Substitutions in a minibinder against a Deinococcus Xre family regulator

Target, a DNA-binding Xre family transcriptional regulator from Deinococcus: MSYTHWKLASLLAERGFSAYALAKASGISQPNTIYRIAKPGHEPKRVDLPTLTAVLDGLRKLTGEDIQIADVLEYVPDLES

Starting minibinder, 71 residues: SNEELAELAESTLDNIIATGMAILDTLEKIIAAAGGKNSKLIRLFKRTEPIVDEIVSKAIDIVDEIKEALQ

Computed backbone of the complex, before any changes:
Amino acid sequence: MSYTHWKLASLLAERGFSAYALAKASGISQPNTIYRIAKPGHEPKRVDLPTLTAVLDGLRKLTGEDIQIADVLEYVPDLES
Amino acid sequence: SNEELAELAESTLDNIIATGMAILDTLEKIIAAAGGKNSKLIRLFKRTEPIVDEIVSKAIDIVDEIKEALQ
């Protein structure tokens, strides 16, 4: 079965940043969005593209790394032939 | 309606998060106003941040349970 896996919480933990730090760095007007998608074990049903951009921008600001979509979202295909 | 009650629960979560962030933001402003080197205030911020995270995490769980129960 194919699935997606949201990796934001683990990335934040690995880099030593809080959801608060990300909410501030991302500049999102509704921090509820950040706290929900940064909660450990949470798989969001929806992430708006402007929100994804803000999260990536915030992560790049906090880490100084070239963070890309693949760092926060994984797609695992069902390899059938 | 159950939809209105679910919206009330979500609005309450928004307020909890706003309050938690306000506490952290205030501590940051106090630390800055004190010169940025007061180790007692810095340690307080570092202790408060995970507490706010935990409160918000629990509040999310409760709100999600409320919304599920209303379906």

The site comprises target residues A19, Y20, A21, A23, K24, P31, N32, Y35 and R36 in helices, and S18 and K39 in loops. The binder faces it with two helices. All structures and binding effects described here are computed predictions, and none is measured.

Each step is made from, and compared with, the reference, meaning the best design so far. Residues belong to the binder unless marked as the target's.

Step 1. E28 in helix 1 lies against target Y20 and hydrogen-bonds to it, while V56 in helix 2 rests on target Y35. Is E28W/V56W likely to strengthen binding? Prediction: No, it probably weakens it. The variant cannot be placed reliably on the target. Tryptophan may be too bulky beside these tyrosines, though either substitution could be responsible.

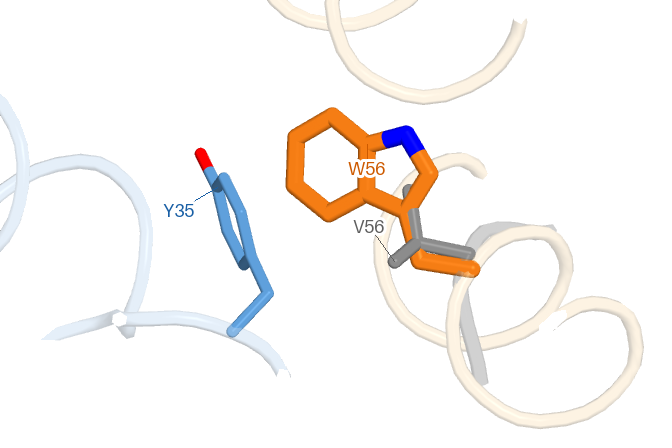
V56W beside target Y35, with the old side chain gray, the new one orange and the target residue blue. These views use one predicted model apiece and draw its polar contacts as dashes; the description keeps to bonds found in a majority of the models.

Step 2. E10 in helix 1 hydrogen-bonds to target N32 and forms a salt bridge with target R36. In helix 2, E49 hydrogen-bonds to target S18 and D61 pairs with target K39. How does E10D/E49R/D61G affect recognition of the target? Prediction: Recognition is expected to suffer greatly. No dependable binding arrangement emerges. Removing acids and adding arginine probably suits this positively charged site poorly, and glycine may also loosen the helix.

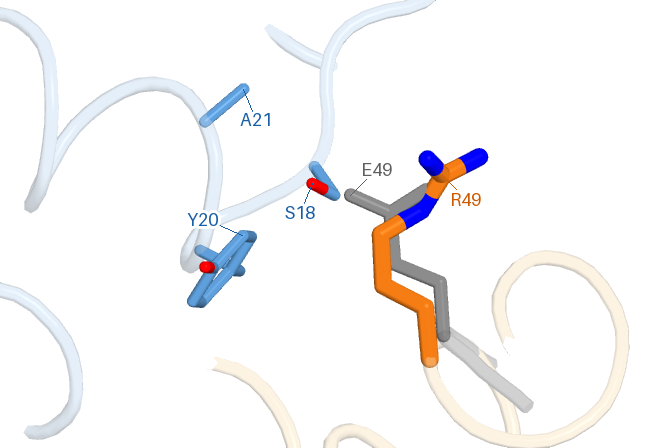
E49R with target S18, Y20 and A21.

Step 3. Besides its hydrogen bond, E49 fits against target S18 and Y20, while I60 in helix 2 lies along target R36 and K39. Is a colleague right that E49N/I60V binds more poorly than the reference? Prediction: Yes, modelled binding is weaker. N49 only grazes target S18 and Y20, and V60 keeps target K39 but loses target R36. Both side chains seem too short to maintain the original contacts.

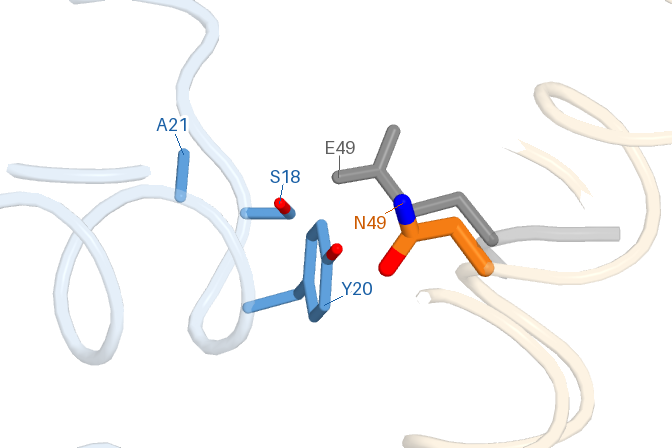
E49N with target S18, Y20 and A21.

Step 4. D53 in helix 2 makes only glancing contact with target S18, A19, Y20 and Y35. Is D53Y bad news for binding? Prediction: Yes, computed binding falls. The binder's placement becomes uncertain. Since this substitution comes alone, it suggests that position 53 has little room for an aromatic ring, benefits from a negative charge, or both.

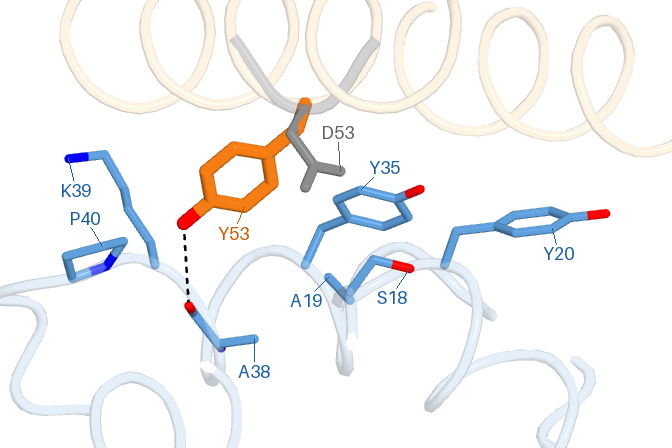
D53Y among target residues including S18, A19, Y20 and Y35.

Step 5. I17 in helix 1 nestles against target P31, N32 and Y35, D53 skims the surface around target A19, and I60 meets target R36 and K39. Is I17L/D53A/I60Q likely to strengthen binding? Prediction: No, it probably weakens it. There is no trustworthy complex from which to read new contacts. Reshaping one hydrophobic side chain, making another polar and removing an acid could each contribute.

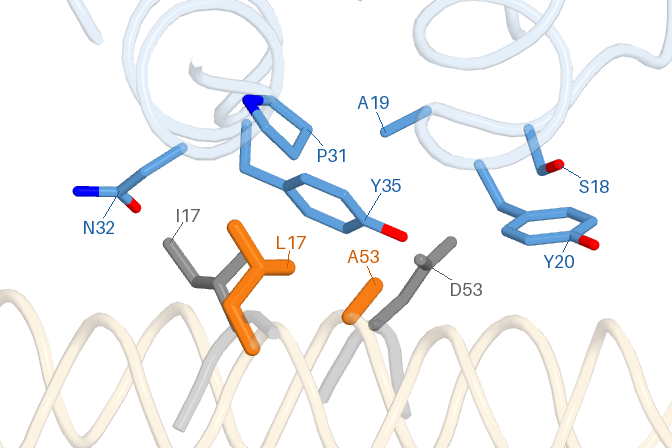
I17L and D53A with target S18, A19, Y20, P31, N32 and Y35.

Step 6. In helix 1, M21 sits among target Y20, A23, K24, P31 and Y35, and L24 leans on target Y20. I60 contacts target R36 and K39. What does M21K/L24I/I60Y do to recognition? Prediction: Modelled recognition suffers severely. The variant finds no convincing position on the target. A charged lysine in a largely hydrophobic patch is a plausible cause, but its effect cannot be separated from the other two.

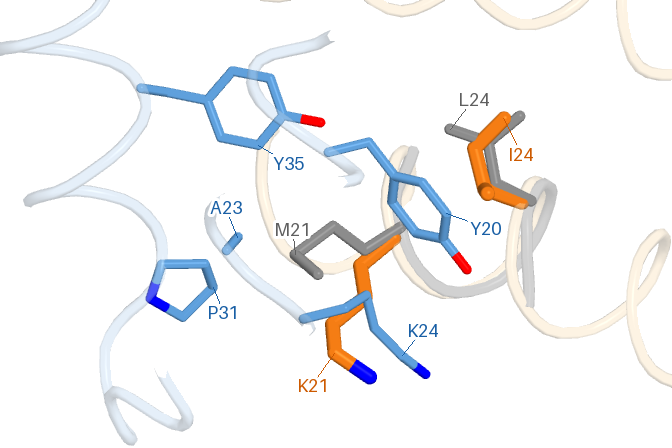
M21K and L24I, laid onto the earlier design's pose, with target Y20, A23, K24, P31 and Y35.

Step 7. M21 occupies that same patch, and F45 in helix 2 rests against target Y20. Is it true that M21L/F45Y binds more poorly than the reference? Prediction: Yes, weaker binding is expected. Although both substitutions are conservative, the bound arrangement is uncertain. Branched leucine may fit less well than flexible methionine, or the added hydroxyl at position 45 may be hard to accommodate.

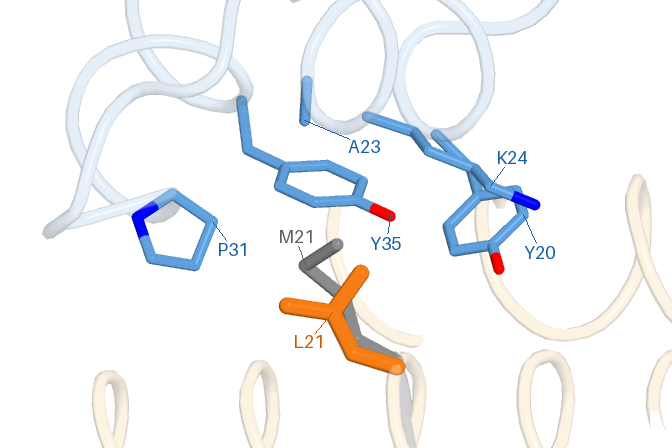
M21L with target Y20, A23, K24, P31 and Y35.

Step 8. In helix 2, D61 forms a salt bridge with target K39, and D64 forms one with target R36. Would D61L/D64P be bad news for binding? Prediction: Yes, very bad news for predicted binding. No reliable complex results. Neither replacement can pair with a positive charge, and proline, which lacks a backbone amide hydrogen, probably disrupts the helix too.

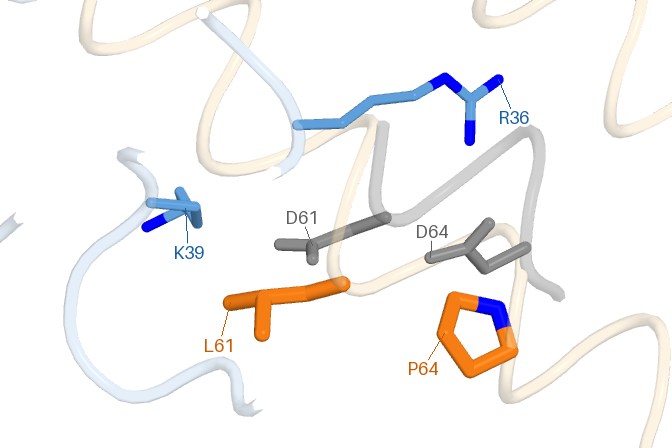
D61L and D64P with target R36 and K39.

Step 9. D53 only brushes target S18, A19, Y20 and Y35, while V56 lies against target Y35. Is D53E/V56I likely to strengthen binding? Prediction: Yes, likely. E53 hydrogen-bonds to the backbone of target A19, and I56 keeps the contact with target Y35. Each side chain grows by one carbon, which may let the acid reach its partner and the hydrophobic group fit more snugly. Their separate contributions are unknown, and both enter the new reference.

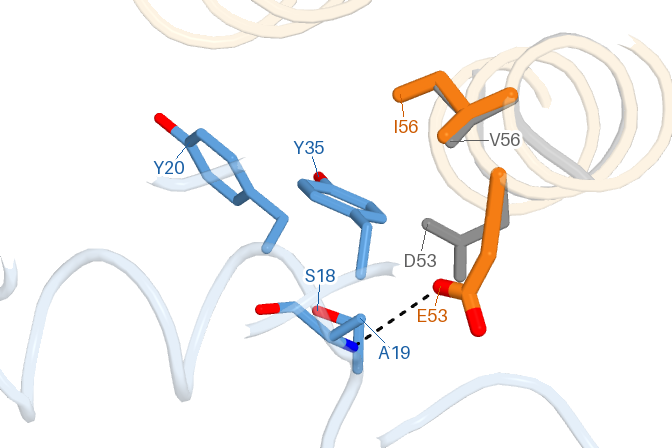
D53E and V56I with target S18, A19, Y20 and Y35.

Step 10. I17 contacts target P31, N32 and Y35, L24 contacts target Y20, and D64 pairs with target R36. How does recognition respond to I17V/L24R/D64E? Prediction: Computed recognition suffers greatly. V17 and R24 keep the same partners, but E64 trades the salt bridge for a hydrogen bond to target H42. M21 gains contact with target A23, while E10 loses its hydrogen bond to target N32. The lost polar links and added positive charge may account for the decline.

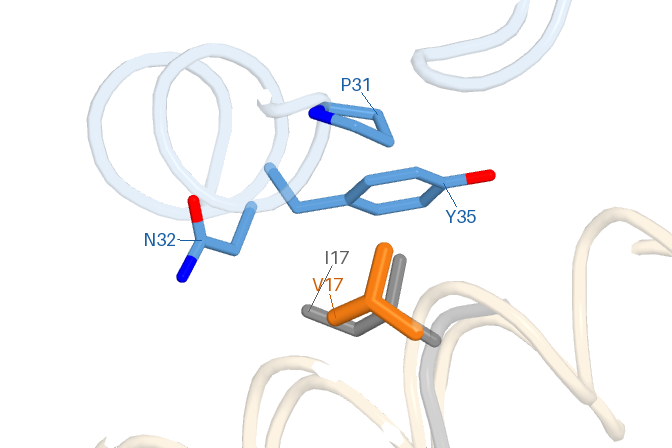
I17V with target P31, N32 and Y35.

Step 11. P50 in helix 2 has no lasting contact with the target. Is a colleague right to think that P50K binds more poorly than the reference? Prediction: No, it is expected to bind more strongly. K50 also stays clear of the target, and D25 in helix 1 loses its packing against target Y20, so contacts do not explain the gain. Removing proline may steady the helix. P50K joins the reference.

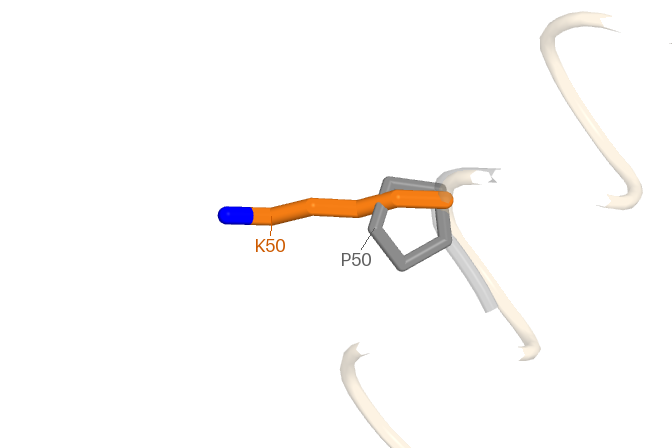
P50K, with no target residue close enough to draw.

Step 12. In helix 1, E10 bonds with target N32 and R36, L13 lightly touches both, and I17 sits against target P31, N32 and Y35. Is E10I/L13A/I17V bad news for binding? Prediction: Yes, modelled binding drops sharply. The binder has no well-defined placement. Isoleucine cannot reproduce glutamate's polar bonds, and the smaller side chains at 13 and 17 may leave gaps.

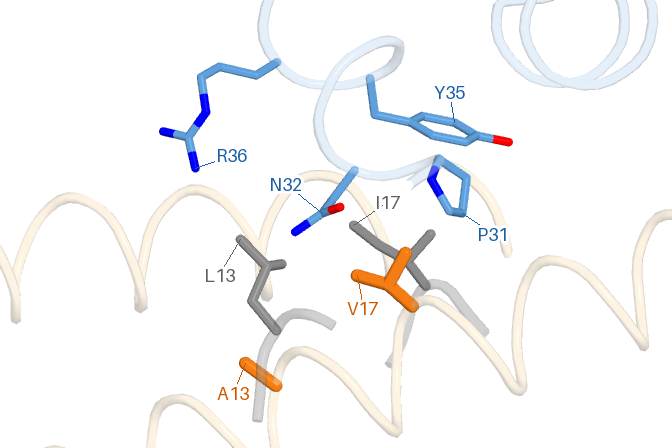
I17V and L13A with target P31, N32, Y35 and R36.

Step 13. I51 in helix 2 makes no consistent contact with the target. Is I51A likely to strengthen binding? Prediction: No, it is probably neutral. A51 also stays out of the interface, suggesting that binding does not depend on a large side chain here. The reference is unchanged.

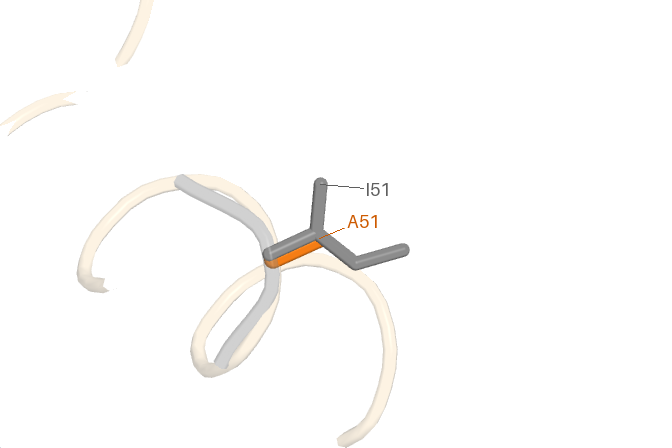
I51A, with no target residue near enough to show.

Step 14. N38, in the loop between the helices, has no regular partner on the target. What effect does N38S have on recognition? Prediction: Modelled recognition looks essentially the same. S38 finds no partner either, and the loop probably accepts either small polar residue. The substitution is not kept.

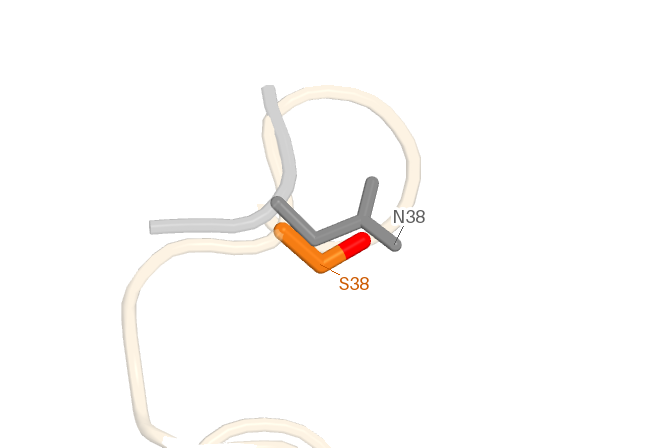
N38S, with no target residue within drawing distance.

Step 15. Neither T12 in helix 1 nor E54 in helix 2 steadily touches the target. Is it true that T12I/E54K binds more poorly than the reference? Prediction: No, predicted binding is comparable. Neither replacement engages the target, which may be why even a charge reversal is tolerated. The reference stands.

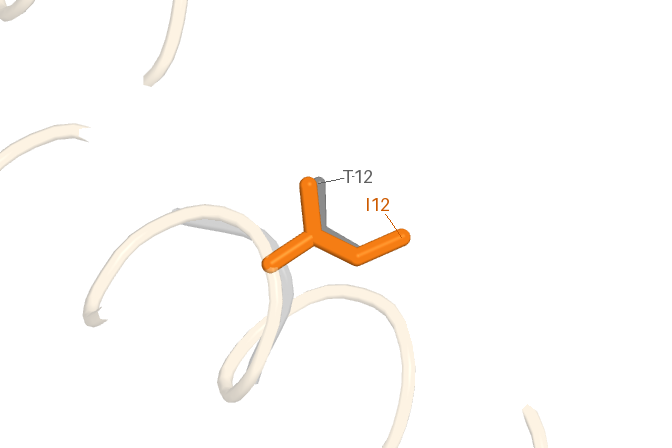
T12I, with no target residue close enough to appear.

Step 16. K29 in helix 1, and S39 and I51 in helix 2, all lack persistent target contacts. Would K29A/S39K/I51A be bad news for binding? Prediction: No, it is good news for computed binding. The new residues also lack such contacts, so the interface offers no explanation. I51A alone is neutral in step 13, which points to the other substitutions or the combination, perhaps through better helix stability. All three enter the reference.

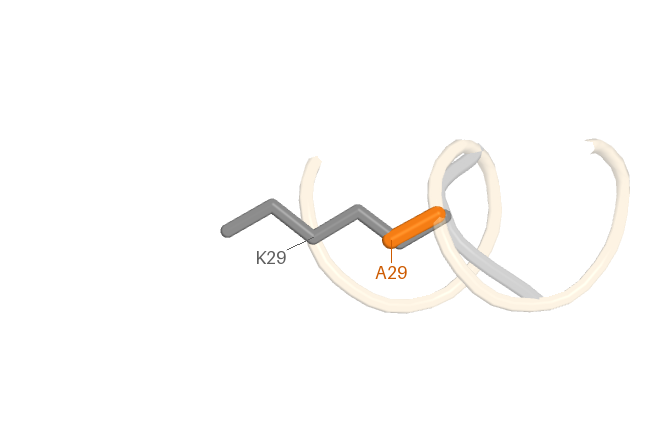
K29A, with no target residue near enough to draw.

Step 17. K50 in helix 2 has no stable partner on the target. Is K50P likely to strengthen binding? Prediction: No, it probably weakens it. The restored proline has no partner either. This reversal agrees with step 11 and supports an indirect effect, plausibly on the stretch of helix that presents E49 and E53. K50 stays.

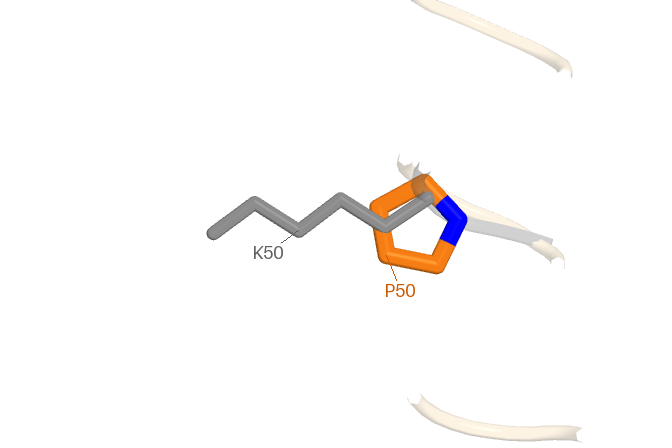
K50P, with no target residue close enough to show.

Step 18. In helix 2, S57 hydrogen-bonds to target K39, I60 now lies against target Y35, R36 and K39, and V63 grazes target R36. How does S57E/I60L/V63A affect recognition? Prediction: Recognition is expected to suffer badly. E57 and A63 hold no steady contact, and L60 keeps target Y35 and R36 but loses target K39. Farther away, E28 and F45 lose target Y20, while D25 gains packing and a backbone hydrogen bond with it. Such distant changes suggest that the whole binder shifts.

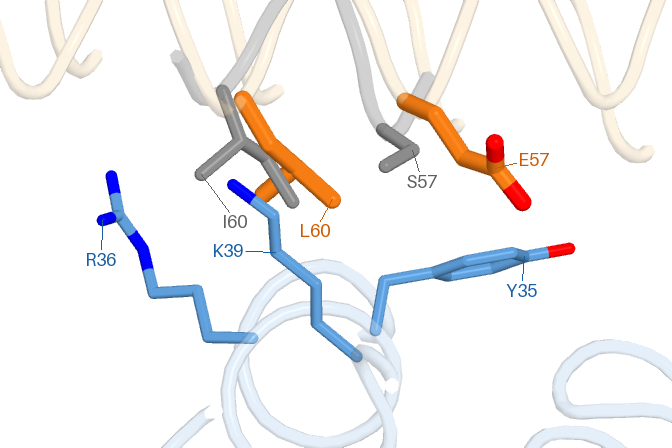
I60L and S57E with target Y35, R36 and K39.

Step 19. D64 forms its salt bridge with target R36. Is a colleague right that D64T binds more poorly than the reference? Prediction: Yes, modelled binding is weaker. T64 has no lasting target contact, E10 loses its hydrogen bond to target N32, and I17 leaves target P31. K67 in helix 2 no longer sits near the like charge of target R36, but that relief apparently fails to compensate. The aspartate probably anchors this end of the interface, and it is retained.

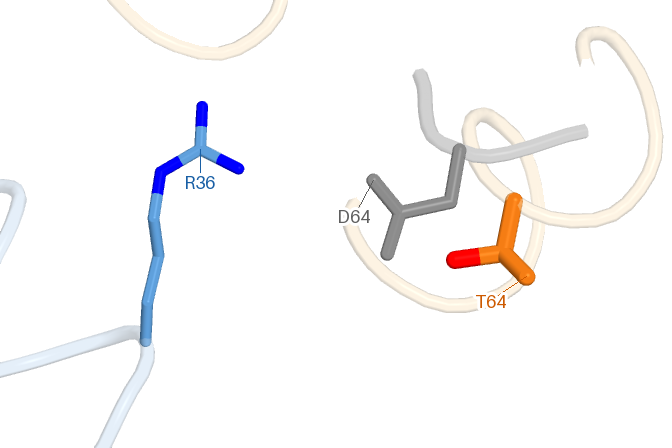
D64T with target R36.

The best design carries K29A/S39K/P50K/I51A/D53E/V56I, from steps 9, 11 and 16. It is predicted to bind far better than the starting design, and its interface is modelled with confidence.

Final sequence: SNEELAELAESTLDNIIATGMAILDTLEAIIAAAGGKNKKLIRLFKRTEKAVEEIISKAIDIVDEIKEALQ

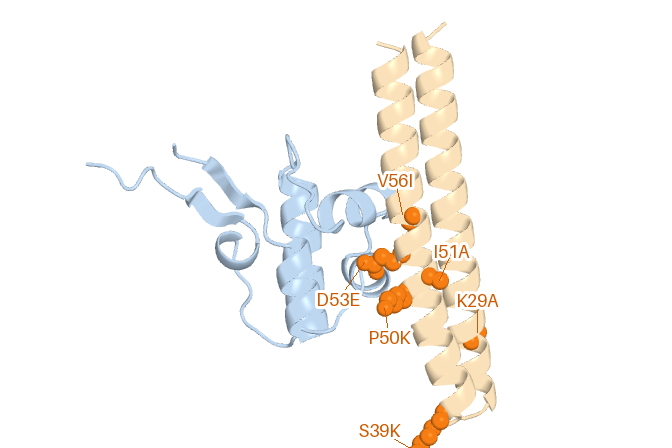
The whole final complex, with the target pale blue, the binder pale orange and side chains that differ from the start as orange spheres.

What does this target want from a binder? The predictions favor a closely fitted hydrophobic centre over target Y20, P31 and Y35, supplied by I17, M21, L24, F45, I56 and I60. Apart from the step containing V56I, every combination altering this group lowers predicted binding, although none isolates a single position.

Around that centre, the predictions favor acidic and polar side chains of suitable length. E10 and D64 pair with target R36, S57 and D61 engage target K39, and D25 pairs with target K24. Hydrogen bonds run from E10 and D14 to target N32, from D25 and E28 to target Y20, from E49 to target S18, and from E53 to the backbone of target A19. Away from the interface, helix-friendly residues appear to help, most clearly lysine in place of proline at 50.

The predictions argue against proline within helix 2, tyrosine at 53 and giving up aspartate at 64. With less certainty, because the substitutions come in groups, they also disfavor tryptophan beside the target's tyrosines, positive charges at 21, 24 or 49, and shortening side chains that already reach the target.